# Substitutions in a nanobody against YgiN

The target is the quinol monooxygenase YgiN from Solirubrobacter.

Target sequence: MAYDPPVPESVLAITRIHGLAGRRDELRALMQATERAVAQEAGCRTYRFAAMLDDPDEYVHVQEWADEAAWVAHQRSTAFRDYQQALFDLLARPSDMEVHRGATRSRPEPSGLPDPRALD

Starting nanobody, numbered sequentially along the chain: QVQLVESGGGLVQAGGSLRLSCAASGRTSDIKIMGWFRQAPGKEREFVAAINLKFGTTYYADSVKGRFTISRDNAKNTVYLQMNSLKPEDTAVYYCAARDIGYPWVDDEDWYDYWGQGTQVTVSS

All structures and changes in binding here come from computation, not measurement.

## CDR3 aromatics

What does Y103D, in the binder's CDR3, do to the starting design?

Predicted binding is improved, and this variant becomes the working design. The tyrosine lies against target T15, Q84, S95 and M97 and hydrogen-bonds to the M97 backbone. Aspartate gives up most of that surface but stays against S95 and bonds to its backbone. A short polar side chain may suit this strand, though the contacts do not show why it beats the ring.

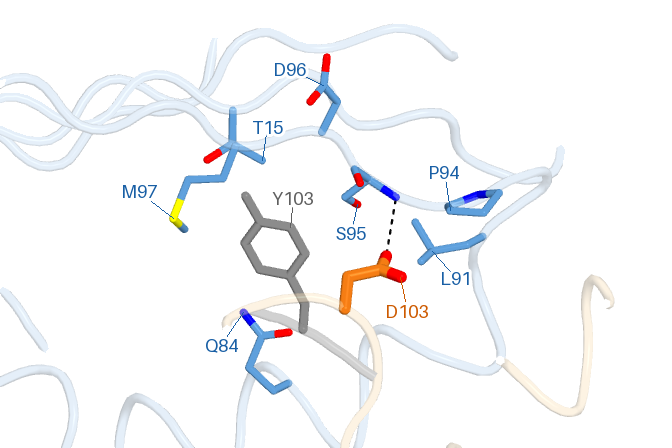
Y103D near target T15, Q84, S95 and M97, with the old side chain gray, the new one orange and target residues blue. The close-ups each come from a single predicted structure, whose polar contacts are dashed; some don't hold up in repeat predictions, and the text doesn't count them.

What happens when W111Y shrinks another CDR3 ring?

The variant is expected to be a stronger binder, so Y111 is carried forward. Tryptophan rests against target Q75 and F80. Tyrosine keeps the F80 contact and hydrogen-bonds to the Q75 backbone. That pairing of ring and polar group probably outweighs the loss of contact between binder W105 and target V99.

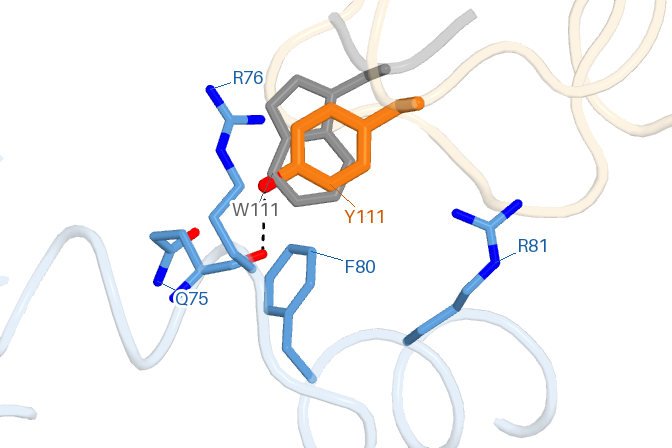
W111Y beside target Q75, R76, F80 and R81.

## Around the target helix from F80 to D89

How does N52D, which adds a negative charge to CDR2, fare?

Predicted binding is far weaker, and N52 stays. The asparagine touches target F88, whereas the variant cannot be placed reliably on the target. A carboxylate may be costly beside that ring in this particular design, but there are no new contacts to confirm it.

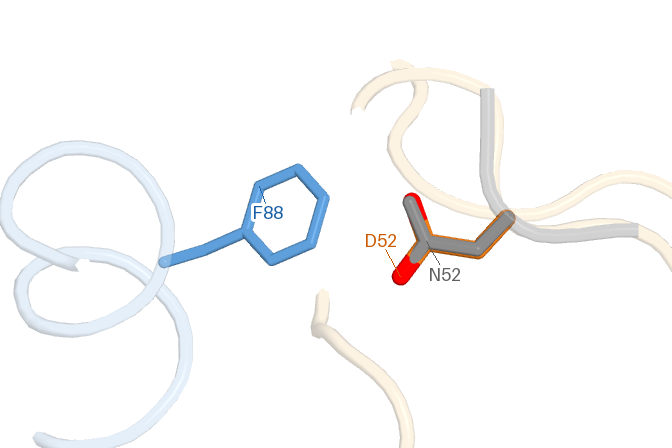
N52D beside target F88.

What follows from I101N in CDR3?

Predicted binding is greatly reduced, so the working design keeps I101. The isoleucine leans on target Q84 and Q85; with asparagine, no dependable complex emerges. Glutamines have nonpolar stems below their polar tips, and a branched hydrocarbon probably covers these better than an amide does.

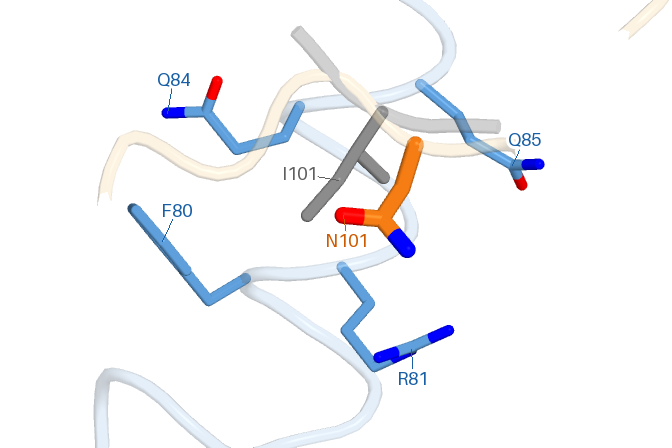
I101N among target F80, R81, Q84 and Q85.

Does I31T in CDR1 make a difference?

This variant is expected to be a weaker binder and is set aside. Neither side chain makes lasting contact with the target, yet binder D100 loses its salt bridge to target R81 and its hydrogen bond to Q85. The effect appears indirect, perhaps through a shift in the loops.

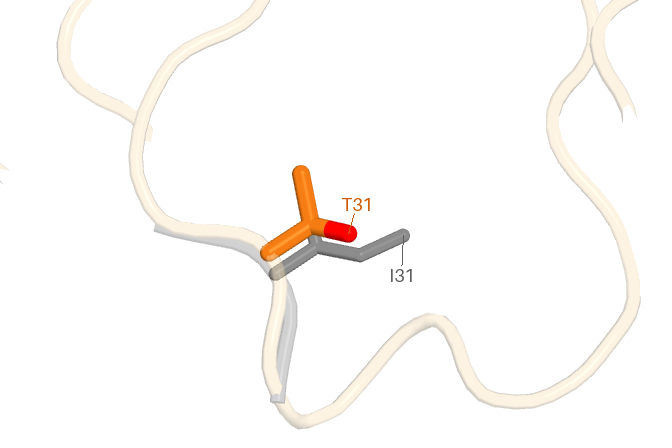
I31T, with no target residue close enough to be drawn.

What if I31T, N52D and the reversion D103Y are made together?

Predicted binding is stronger, and all three enter the working design. Binder T31 still has no stable contact, and D52 touches target F88 as asparagine does. Where D103 only grazes target P94 and S95, the restored tyrosine settles against F88, L91 and P94, a nonpolar patch different from its starting site.

Elsewhere, binder K32 gains a salt bridge to target D89, and binder P104 and W105 reach target M97 and V99, respectively. Binder D100 loses its hold on target R81 and Q85. No single substitution can take the credit: I31T and N52D are each unfavorable alone, and tyrosine at 103 loses to aspartate in the starting design. Their value seems to depend on their neighbors.

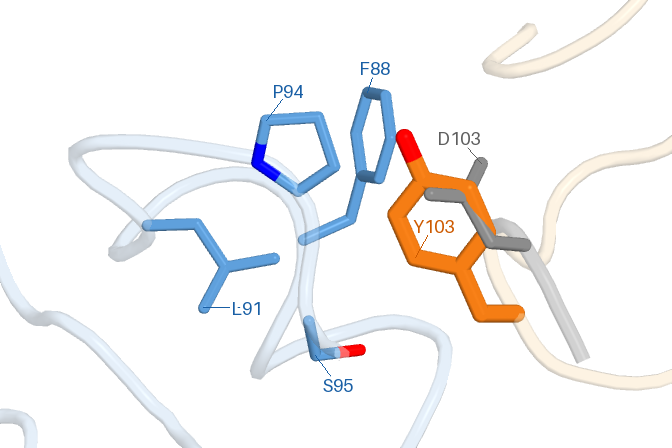
D103Y beside target F88, L91, P94 and S95.

How does the binder respond to K54L in CDR2 with G102R and Y111W in CDR3?

It is expected to be a much weaker binder, and none of these is kept. In the working design, K54 lies against target F88 and hydrogen-bonds to the backbone of F88, D89 and L91. Binder G102 skims target Q84 and F88, while Y111 engages target Q75 and F80. The variant's placement is uncertain. Leucine's side chain cannot donate hydrogen bonds, arginine may crowd the helix, and tryptophan lacks the hydroxyl, so any of them could contribute.

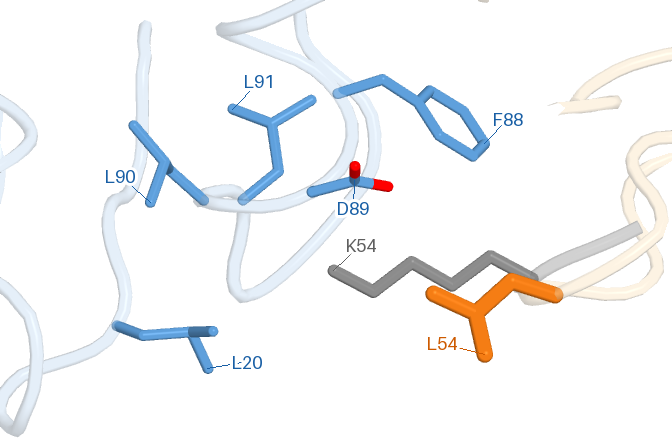
K54L, with the variant laid onto the earlier design's pose, near target L20, F88, D89, L90 and L91.

What does removing a CDR2 side chain through D52G do?

Predicted binding is sharply reduced, and D52 remains. Aspartate sits against target F88, but the glycine variant finds no convincing position. Glycine offers no side chain to the ring and may also loosen the loop.

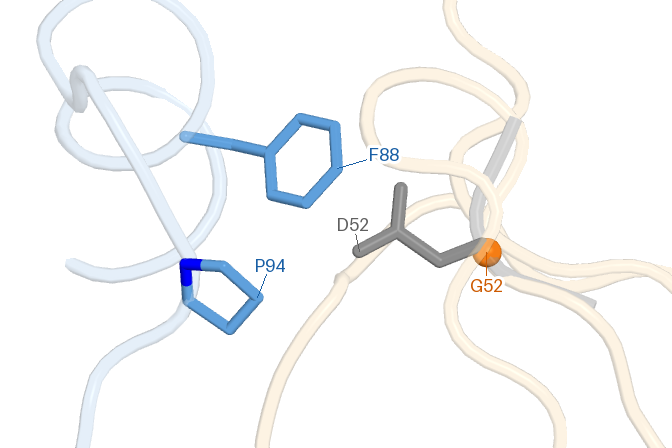
D52G near target F88 and P94.

What is the effect of K32F in CDR1?

Predicted binding is weaker, so K32 is retained. Lysine both touches target F88 and forms a salt bridge with D89. Phenylalanine contacts target Q85 and F88, and binder D100 recovers its links to target R81 and Q85. These gains apparently do not repay the lost charge pair.

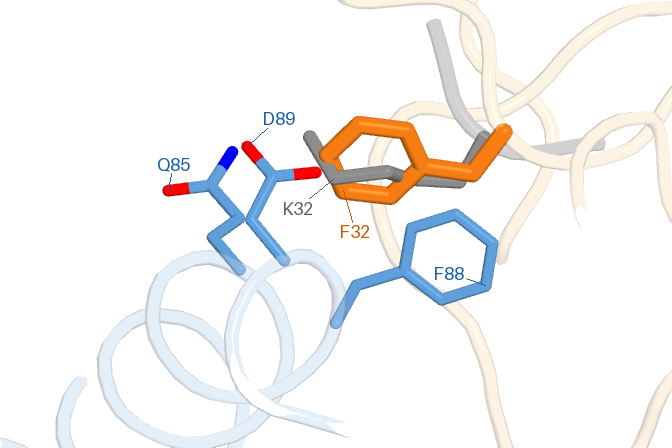
K32F beside target Q85, F88 and D89.

## The target loop from L91 to S95 and its neighbors

What comes of combining F55S in CDR2 with D100E and G102P in CDR3?

Predicted binding is much weaker, and the working design stands. Binder F55 covers target L91, A92, R93 and P94, while binder D100 and G102 only brush the helix. The variant yields no trustworthy arrangement. Losing the ring is a plausible cause, but proline's backbone constraint or the longer acid could also matter.

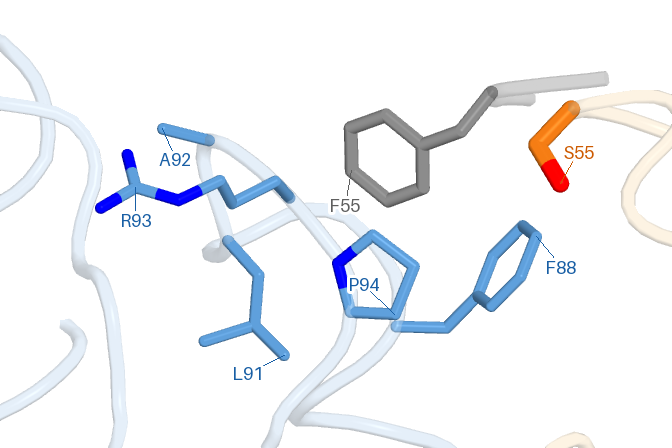
F55S beside target F88 and L91 through P94.

How do D52N in CDR2 and P104I and D107S in CDR3 fare together?

The variant is expected to be a far weaker binder and is dropped. Binder residue 52 still meets target F88, and residue 107 has no persistent contact in either form. At binder 104, isoleucine keeps proline's contacts with target F80 and Q84 but misses M97. The salt bridge from binder K32 to target D89 disappears, binder Y103 trades target F88 for S95, and binder W105 leaves target V99. This suggests a broad rearrangement that cannot be assigned to one substitution.

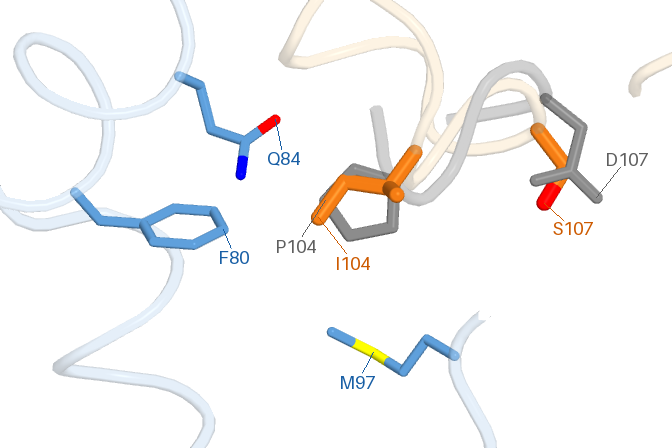
P104I and D107S, with target F80, Q84 and M97.

What does F55I, exchanging one nonpolar CDR2 residue for another, do alone?

Predicted binding is greatly reduced, and F55 stays. Phenylalanine spans target L91 through P94, whereas the isoleucine variant has no well-defined fit. Hydrophobicity alone seems insufficient, and this loop probably needs the reach and flat face of the phenyl ring.

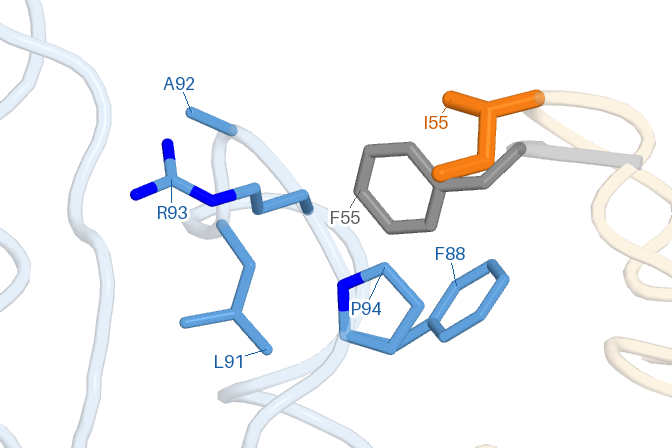
F55I near target F88, L91, A92, R93 and P94.

What happens with F55H in CDR2 plus Y103F and D110Y in CDR3?

This combination makes predicted binding far weaker and is not adopted. Binder H55 keeps target R93 and P94 and adds F88, but loses L91 and A92. Binder F103 moves from target F88, L91 and P94 to T15, S95 and M97. Binder Y110 touches target R76 without the salt bridge that aspartate makes. Binder K32 also loses its salt bridge, and K54 its bonds to the target backbone at F88 and L91. The lost polar interactions may explain the result, though the substitutions' shares cannot be separated.

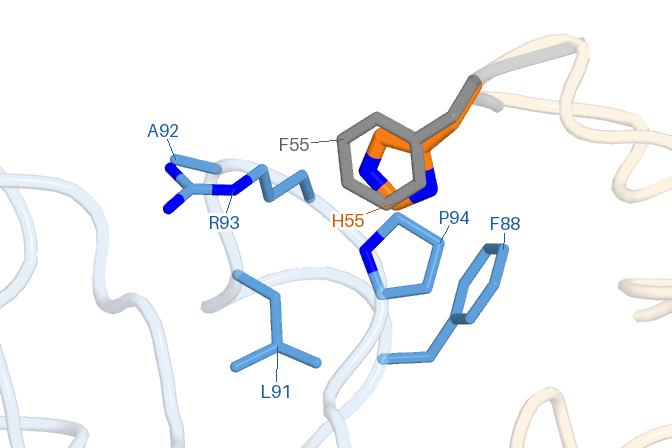
F55H alongside target F88 and L91 through P94.

And if F55W in CDR2 accompanies D100Y and P104N in CDR3?

Predicted binding is much reduced, leaving the working design as it is. No reliable complex is found to compare with binder F55 on the target loop, D100 lightly touching target R81 and Q85, and P104 against target F80, Q84 and M97. The bulkier rings may not fit, or asparagine may lack proline's rigidity and nonpolar surface.

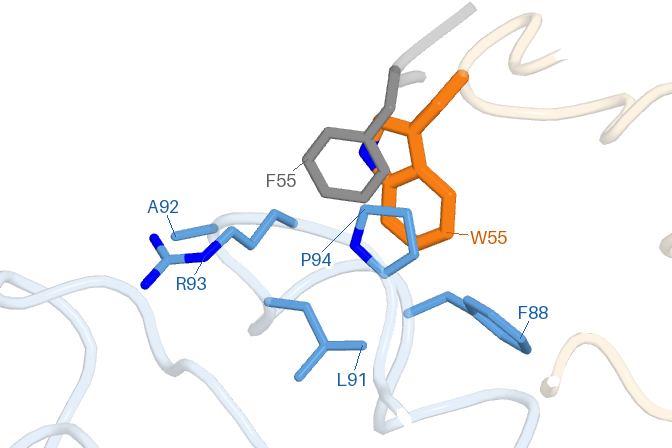
F55W beside target F88, L91, A92, R93 and P94.

What does P104Y do as the only substitution?

The variant is expected to be a much weaker binder, so CDR3 keeps P104. Tyrosine retains target Q84 and M97 but loses F80. Binder Y103 gains contact and a backbone hydrogen bond with target S95, while binder I101, W105 and Y111 part from target Q85, V99 and F80, respectively. The compact proline probably holds CDR3 in a shape that serves its neighbors.

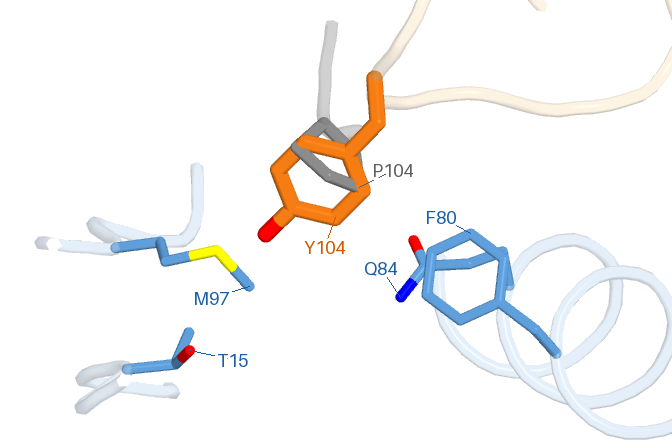
P104Y among target T15, F80, Q84 and M97.

## CDR1 and CDR2 at target F88

How does K54T in CDR2 fare?

Predicted binding is far weaker, and K54 is kept. Lysine runs along target F88 and bonds to the backbone of F88, D89 and L91; the threonine variant cannot be positioned with confidence. Carbonyls exposed at a helix end suit a positively charged donor. Threonine is short and neutral, and leucine, tried earlier in combination, also lacks that donor, so its loss is a likely cause.

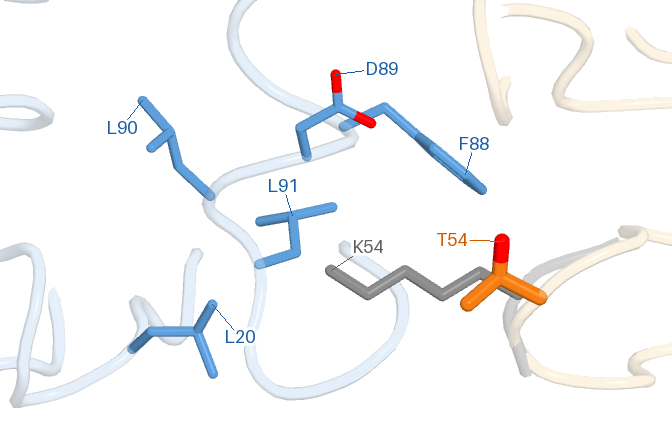
K54T, with the variant laid onto the earlier design's pose, near target L20, F88, D89, L90 and L91.

What results from K32P in CDR1?

Predicted binding is reduced, and the lysine stays. Proline still touches target F88 but cannot pair with D89. Binder D100 regains its salt bridge to target R81, and binder W105 reaches target M97. As with K32F, keeping the F88 contact seems not to be enough without the charge.

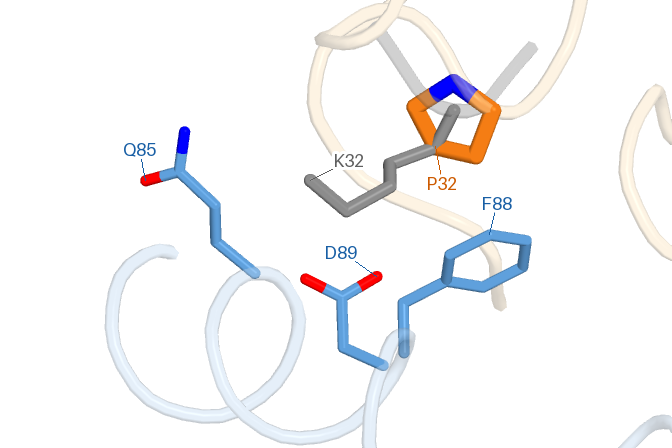
K32P near target Q85, F88 and D89.

What does a small polar side chain do in CDR2, as D52S?

Predicted binding is much weaker, so D52 remains. Serine only grazes target F88, which aspartate contacts more fully. Binder W105 gains target W71, but binder Y103 loses target L91, and P104 loses target Q84 and M97. Together with D52G, this suggests that position 52 needs enough bulk to meet F88 and support the surrounding loops.

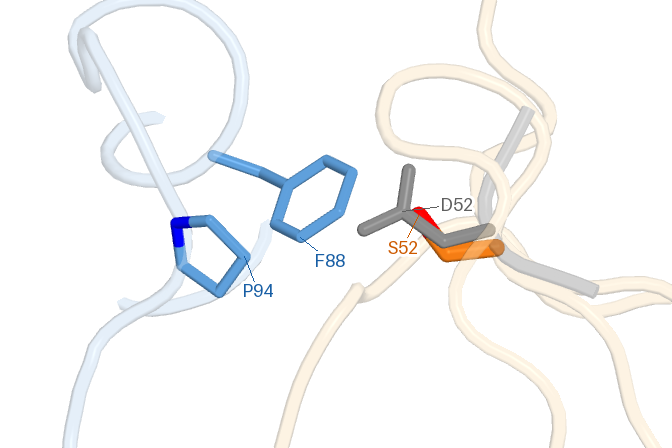
D52S beside target F88 and P94.

## The whole interface

The best design overall carries I31T, N52D and W111Y, with Y103 restored. It is expected to be a far stronger binder than the starting nanobody, although confidence in its modelled interface is only moderate.

Final sequence: QVQLVESGGGLVQAGGSLRLSCAASGRTSDTKIMGWFRQAPGKEREFVAAIDLKFGTTYYADSVKGRFTISRDNAKNTVYLQMNSLKPEDTAVYYCAARDIGYPWVDDEDYYDYWGQGTQVTVSS

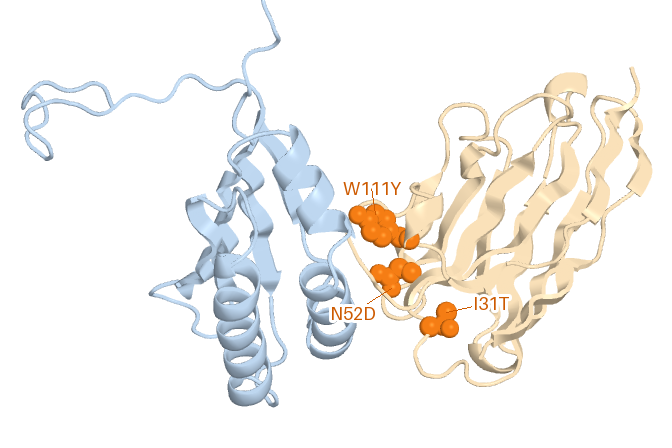
The final complex, with the target pale blue, the binder pale orange and the side chains that differ from the start as orange spheres.

The predictions favor a binder that surrounds target F88 and covers the adjoining loop. That means lysine at binder 32 to pair with target D89, lysine at 54 to bond to the backbone at the helix end, and phenylalanine at 55 to span target L91 through P94. Binder positions 52 and 103 depend on context: D52 is favored alongside T31 and Y103, but not alongside I31 and D103.

In CDR3, the predictions favor nonpolar I101 against the target helix, compact P104 against target F80, Q84 and M97, and tyrosine at 111 to bond to the target Q75 backbone. Binder W105 contacts target Q75 and V99, and binder D110 and D113 pair with target R76 and R81, though none of these is tested alone.

The changes to avoid are removing either lysine's charge, shrinking residue 52, replacing F55 or P104, and putting a polar amide at 101. A substitution that lowers predicted binding alone may still be worth trying in combination.